Interviewer: The target is a thioredoxin family protein from Priestia flexa, possibly a single domain of it.

Target sequence: MVFIMNSQYKAKAELYSDQASIKQLNQKLKESQDLYVYYYQVNCEHCKRVSPFLIPLAKKQGKEFTILNLEKYPDGWNQMFIMETPTLIYYRNGQEFGRIEGEHTEEEYKNFFKKY

Starting binder sequence: NLIKELEKILAELMKQIDAVIAVEDELNRIAKEEGLEKDEDMQAKQRTVMMKKKALFKAYRKVNVAYNEEVAAQ

The predicted pose of the binder on its target:
């Protein structure tokens, strides 16, 4: 029982290992040529449905990837013009070039990554 | 020049965004200080301001992406 709970805890921690504070995110925007950022809330049913496949998919793209928890860092809503969660944004040299807002299919997210 | 036109539009939209955020912050402050978080009239005002903010965010985003694409093409 304890080993099973520890494994589930480690798997969840590994999934969200790319989380940042808003200060760290702003630094990554200055430093990264290409950056994907996933904006989410823990208490968000749409986010719960997409995170298990979206996060691994984003990690496979070979570009910088970061996650911002808008419950923990609510200033992110206004600073990044976030209107809903989940939201995935592609930045080039710290500037937005595209975003996909709301819950989408895995194929739709794959198409977003191919475009950017 | 298109880049300068887009910069002017972005600056104007940002002024409007800053103004609506200031109104939103003030409504939230008043609601908390006066115990009006569940007051129907206060909630309606908050929804109206949030809708205006979201419309401005959409407009800013569209222009900003166009601007970033135009700058990248230089």
């Amino acid at each position: 029982m304890v080993f099973i709970m520890n494994s589930q805890y480690k798997a969840k921690a590994e999934l969200y290992s790319d989380q940042a504070s808003i200060k760290q995110l702003n630094q990554k925007l200055k430093e990264s040529q290409d950056l994907y950022v996933y904006y989410y809330q823990v208490n968000c049913e749409h986010c719960k449905r997409v995170s298990p496949f979206l996060i691994p998919l984003a990690k496979k793209q070979g570009k910088e990837f970061t996650i911002l928890n808008l419950e923990k860092y609510p200033d992110g809503w206004n600073q990044m013009f976030i209107m809903e969660t989940p939201t995935l944004i592609y930045y080039r040299n710290g500037q937005e070039f595209g975003r996909i807002e709301g819950e989408h299919t895995e194929e739709e997210y794959k198409n977003f990554f191919k475009k950017y | 020049n298109l880049i300068k036109e887009l910069e002017k539009i972005l600056a104007e939209l940002m002024k409007q965004i800053d103004a609506v955020i200031a109104v939103e912050d003030e409504l939230n402050r008043i609601a908390k200080e006066e115990g009006l978080e569940k007051d129907e009239d206060m909630q309606a005002k908050q929804r109206t301001v949030m809708m205006k903010k979201k419309a401005l965010f959409k407009a800013y985003r569209k222009v900003n992406v166009a601007y970033n694409e135009e700058v990248a093409a230089q």

Designer: All structures here are computed, and each change in binding reflects a model's judgment of the interface, not a measurement.

Interviewer: Consider K54R and Y67R in the binder's second helix. Do they raise, lower or preserve predicted binding?

Designer: They raise it. K54 only grazes the target's M83, whereas the longer arginine lies against it and hydrogen-bonds to its backbone. Position 67 makes no lasting contact either way, so R54 is the likelier contributor. Both replacements enter the current lead.

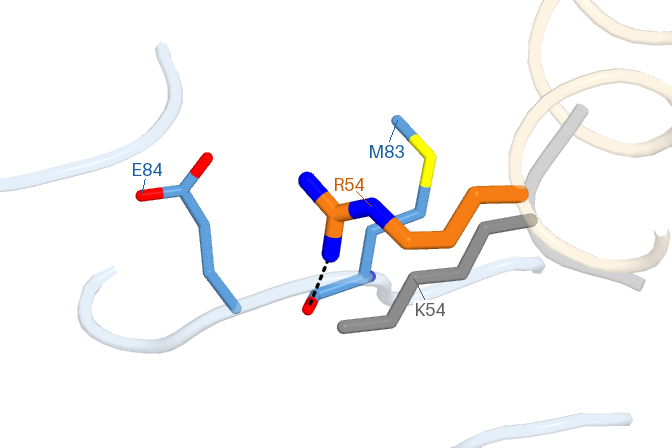
K54R beside target M83 and E84, with the old side chain gray, the new one orange and target residues blue. These views use one predicted model apiece and draw its polar contacts as dashes; some don't hold up in repeat predictions, and the text doesn't count them.

Interviewer: Will F57M with E69D let the binder engage more strongly?

Designer: No, far less strongly, the model predicts. The binder's F57 rests against target N78, F81 and M83. Methionine loses M83, as does the binder's R54, and the shorter D69 hardly reaches target F97. Both ends of the interface appear to loosen.

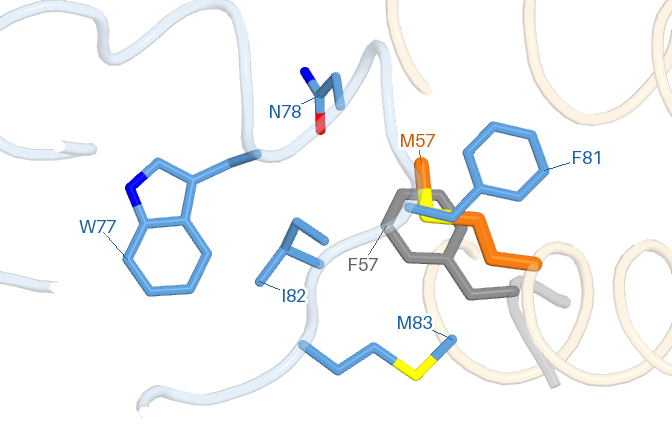
F57M near target N78, F81 and M83.

Interviewer: Does the I17Q, R54G variant gain or lose affinity against the current lead?

Designer: It loses much of its predicted affinity, and the model cannot place it reliably. Glycine removes the side chain that holds target M83 and may weaken the helix. Glutamine makes a first-helix position at the edge of target F81 polar. Either could matter.

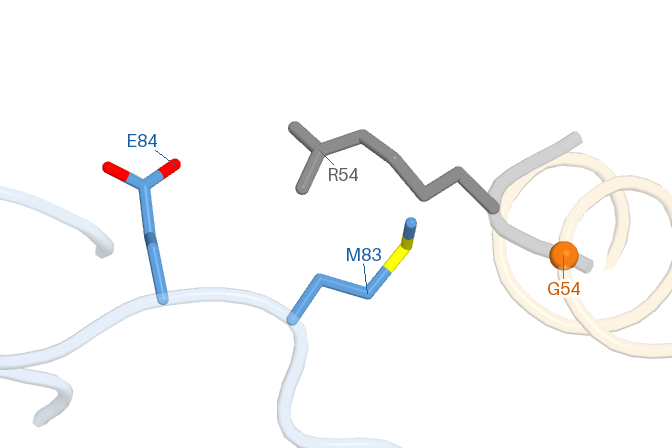
R54G beside target M83 and E84.

Interviewer: Consider R54H with F57Y. What happens to binding?

Designer: It falls sharply in the prediction. H54 still meets target M83 but lacks the backbone hydrogen bond. Y57 keeps F81 and M83 and trades snug contact with N78 for a hydrogen bond, which does not rescue the pair.

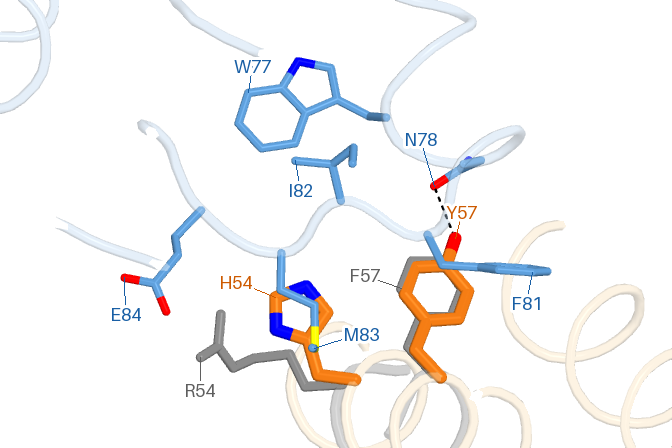
F57Y and R54H near target N78, F81 and M83.

Interviewer: Will Y60I and A72G strengthen the engagement?

Designer: No, it is predicted to be far weaker, with no dependable placement. The binder's Y60 sits against target F81, and A72 against F97. Losing a ring and a methyl group may leave both phenylalanines less covered.

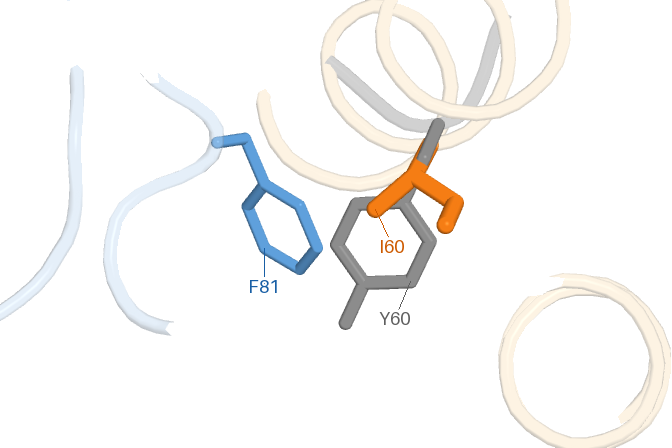
Y60I beside target F81.

Interviewer: Is affinity gained or lost with F57L and E69R?

Designer: Lost, by a wide computed margin, and the binding position becomes uncertain. Leucine is hydrophobic but lacks the broad face that F57 offers target N78, F81 and M83. The simultaneous charge reversal beside target F97 prevents blaming leucine alone.

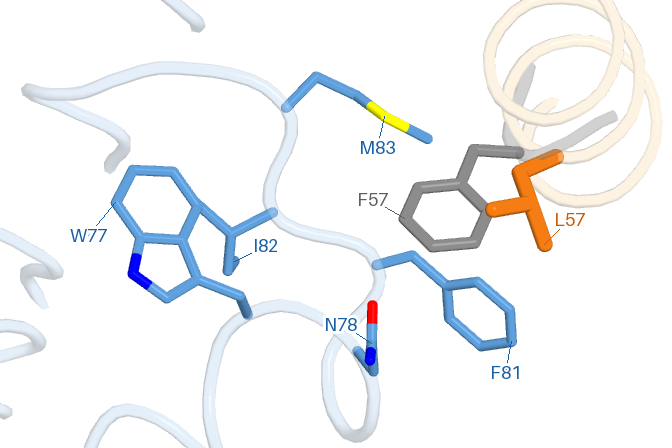
F57L near target N78, F81 and M83.

Interviewer: Take F57H with A72P. Is binding raised, lowered or preserved?

Designer: Greatly lowered in the model, which settles on no clear arrangement. Histidine puts a smaller, polar ring by target F81 and M83, while proline may distort the helix where A72 meets target F97.

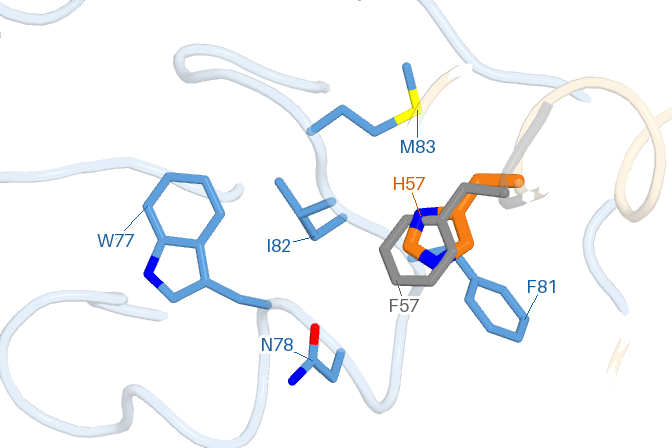
F57H near target N78, F81 and M83.

Interviewer: Will F57E and R61K give a tighter hold?

Designer: No, a far weaker one is expected, again without a trustworthy placement. Glutamate brings charge to the largely nonpolar patch that F57 covers. Lysine keeps the charge of R61, which lies against target R99 and forms a salt bridge with E101, but changes its reach.

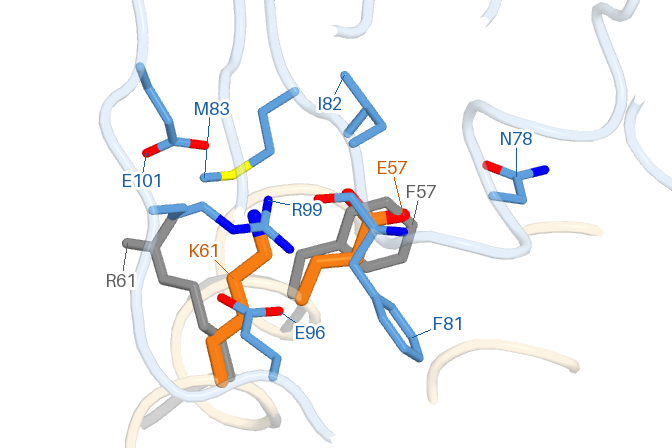
F57E and R61K laid onto the earlier design's pose, near target F81, M83, R99 and E101.

Interviewer: Does the F57W, Y60R variant gain or lose affinity?

Designer: It loses heavily in the prediction. W57 keeps target N78, F81 and M83, and R60 still meets F81. Further along, however, the binder's V65 loses E96 and F97, and E69 loses F97. The new side chains may tip the helix away from that target strand.

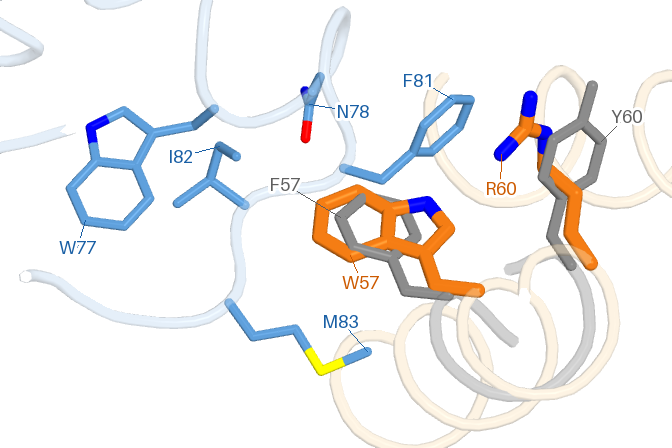
F57W and Y60R near target N78, F81 and M83.

Interviewer: Consider F57Y with R61V. How does binding respond?

Designer: Predicted binding rises. Y57 keeps the phenylalanine's contacts and adds a hydrogen bond to target N78. V61 gives up the salt bridge to E101, but touches F81 as well as R99 and no longer puts a positive charge beside that target arginine. The relief may outweigh the lost bridge. Both replacements join the current lead.

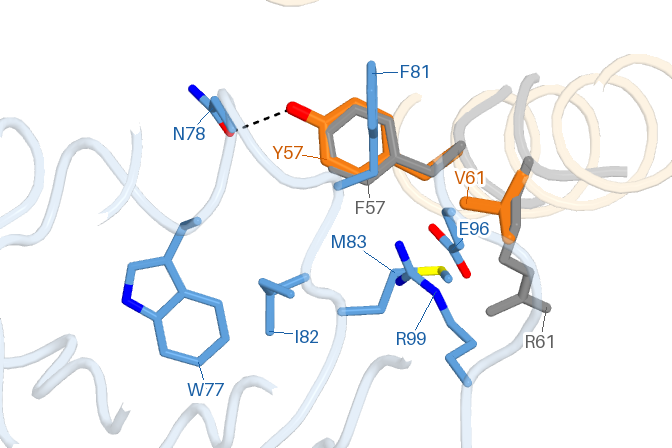
F57Y and R61V near target N78, F81, M83 and R99.

Interviewer: Will R47G with K58R make the binder engage more strongly?

Designer: No, about as strongly, by the prediction. Position 47 has no persistent target contact, and arginine at 58 leans on target M83 just as lysine does. The current lead stays.

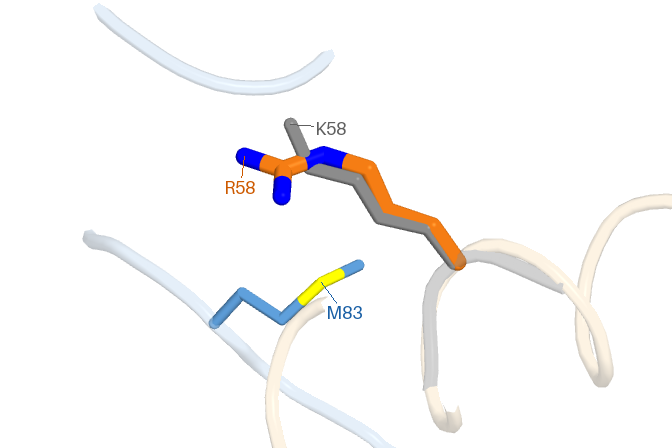
K58R beside target M83.

Interviewer: Do R54E and N68Q gain or lose affinity?

Designer: They lose a great deal of modelled affinity, and the complex is poorly defined. R54E reverses the charge at target M83, near the acidic E84. The binder's N68 fits against target Q95 and F97 and hydrogen-bonds to the E96 backbone, a geometry that a longer side chain could spoil.

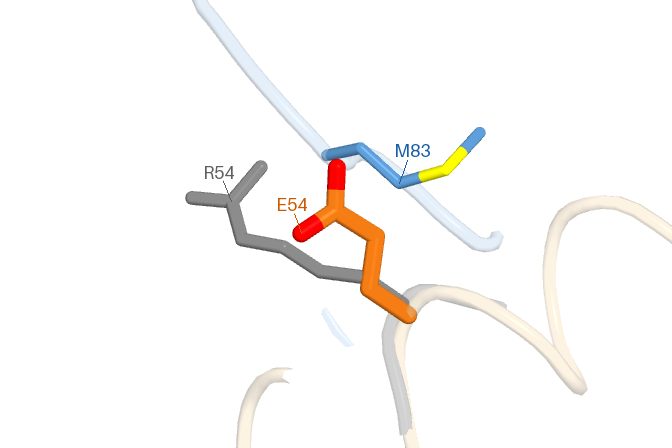
R54E laid onto the earlier design's pose, beside target M83.

Interviewer: Consider Y57F with K58R. Is binding raised, lowered or preserved?

Designer: Raised, in the prediction. F57 drops the hydrogen bond to target N78 but still lies against N78, F81 and M83, while R58 keeps M83. The contacts do not explain the gain, though they suggest the hydroxyl is dispensable. The current lead takes both replacements.

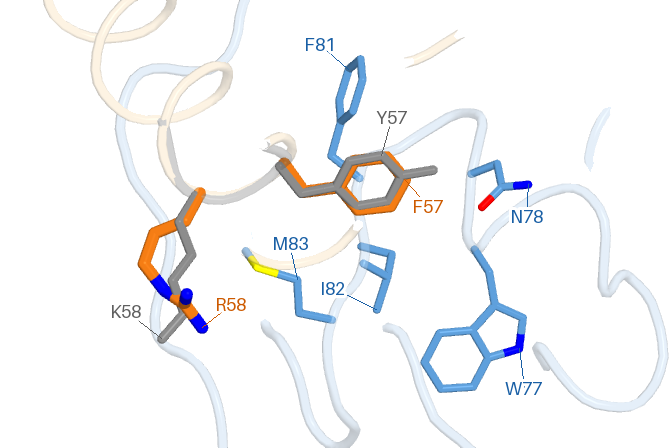
Y57F and K58R near target N78, F81 and M83.

Interviewer: Will R54K and R58P increase engagement?

Designer: No, it is predicted to stay about level. By now R54 touches target M83 without the backbone hydrogen bond, and lysine does likewise. Proline loses M83, while the binder's E24 gains a hydrogen bond to target N78, perhaps compensating. Neither replacement is kept.

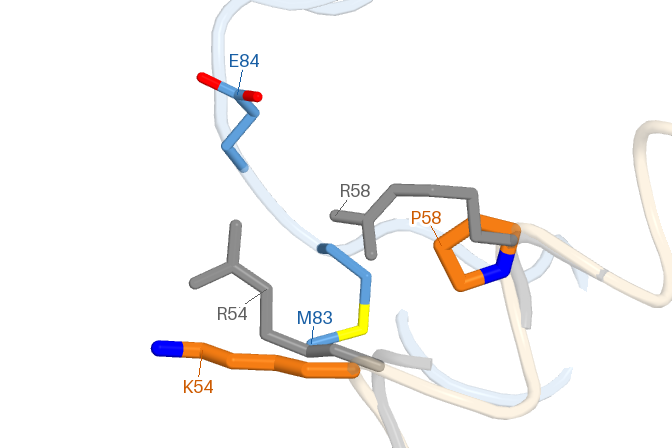
R54K and R58P near target M83 and E84.

Interviewer: Does the K32E, V61R variant gain or lose affinity?

Designer: The prediction is a large loss. R61 recovers the salt bridge with target E101, but loses F81 and again sets like charges together at R99. Position 32 has no regular target contact, so this points to valine's advantage at 61, without fully isolating it.

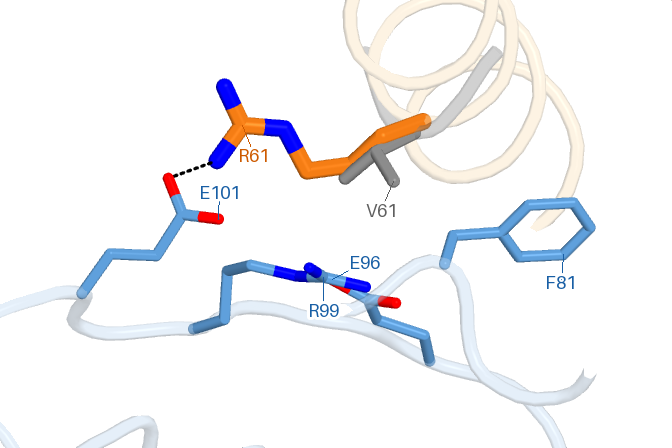
V61R near target F81, R99 and E101.

Interviewer: Consider R54T with F57Y. Which way does binding go?

Designer: Down, in the model. T54 still touches target M83, and Y57 hydrogen-bonds to N78, but the binder's K53 loses its own bond to N78. Tyrosine may merely displace an existing partner here, and threonine is also less suited to a helix.

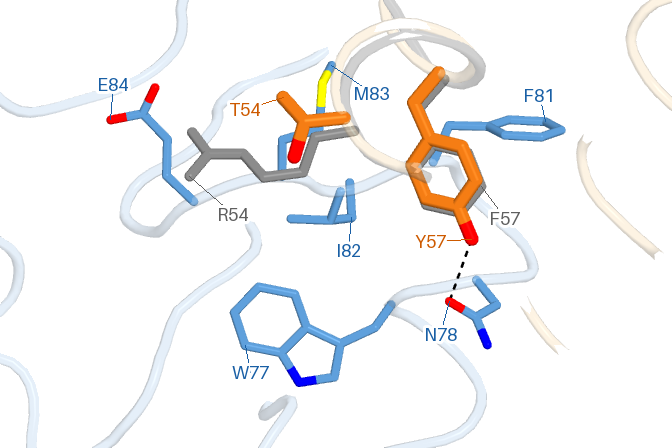
F57Y and R54T near target N78, F81 and M83.

Interviewer: Will I21E and K53R let the binder hold on more strongly?

Designer: No, less strongly, as predicted. In the current lead, I21 from the first helix nestles against target N78 while K53 hydrogen-bonds to it. In the variant, E21 supplies a hydrogen bond and R53 only brushes N78. Losing the nonpolar contact may be the cost.

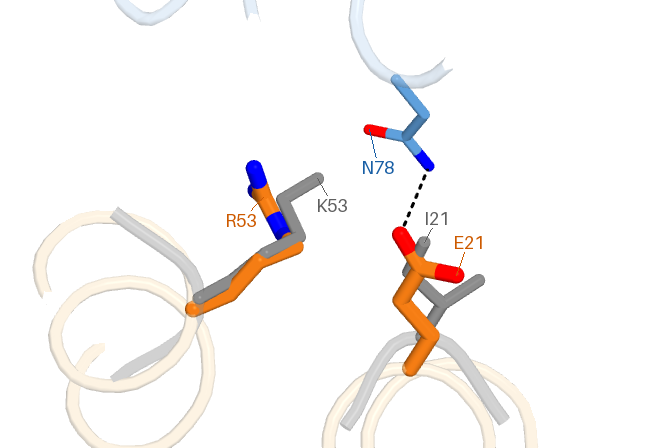
I21E and K53R around target N78.

Interviewer: Is affinity gained or lost with M14V and E69F?

Designer: Neither; predicted affinity is conserved. The shorter V14 no longer reaches target F81, while F69 lies against F97 as glutamate does. The replacements could each be neutral or could cancel. The current lead stands.

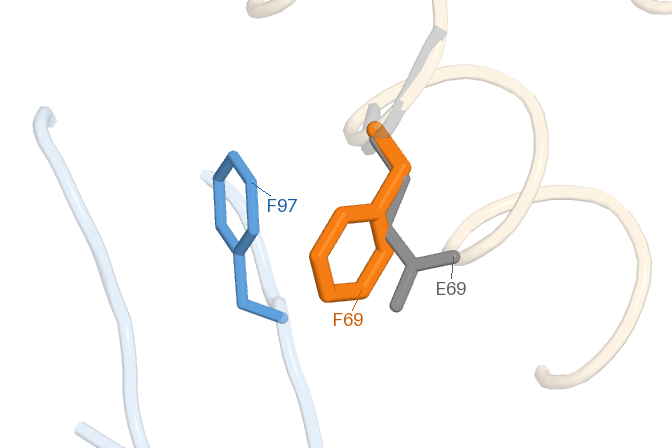
E69F beside target F97.

Interviewer: Consider Y60W with V61Y. Do they raise, lower or preserve binding?

Designer: They lower it greatly in the prediction. W60 stays on target F81. Y61 leaves F81, keeps R99, reaches M83 and E101, and hydrogen-bonds to E101. Despite those new contacts, adjacent bulky rings may fit this surface poorly.

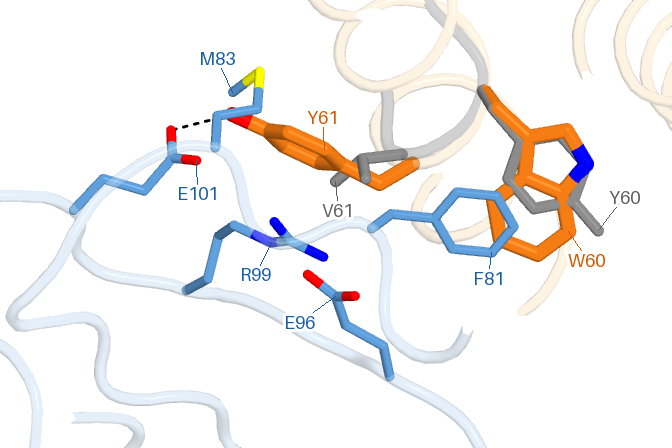
V61Y and Y60W near target F81, M83, R99 and E101.

Interviewer: Which design is best overall?

Designer: The one carrying K54R, K58R, R61V and Y67R, with F57 restored. Its predicted binding is far better than the starting design's, and its modelled interface is confident.

Final sequence: NLIKELEKILAELMKQIDAVIAVEDELNRIAKEEGLEKDEDMQAKQRTVMMKKRALFRAYVKVNVARNEEVAAQ

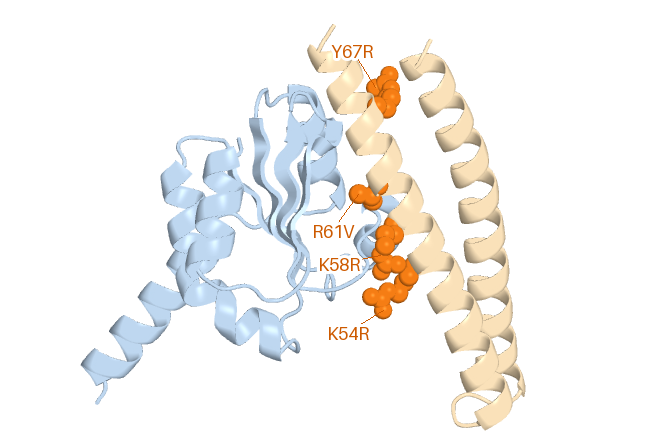
The final complex, with the target pale blue, the binder pale orange and side chains that differ from the start as orange spheres.

Interviewer: What does this target want from a binder?

Designer: The predictions favor nonpolar cover for the target loop bearing F81 and M83. On the binder, that means phenylalanine at 57, with tyrosine workable in some settings, tyrosine at 60, and a small hydrophobic valine at 61, against target F81 and R99. Long, positively charged side chains suit 54 beside M83, while 58 and 14 seem more forgiving.

Target N78 appears best served by the binder's I21 and a hydrogen bond from K53. Along the target strand from Q95 to F97, the favored design keeps V65, N68 with its bond to the target backbone, and A72. Position 69 can meet F97 with glutamate or phenylalanine.

The predictions argue against nonaromatic residues, histidine or tryptophan at 57, positive charge or bulk at 61, short or acidic side chains at 54, and glycine or proline at 72. Because the replacements come in pairs, each warning is an inference. An added hydrogen bond or salt bridge does not reliably improve predicted binding here; close fit without charge repulsion seems to matter more.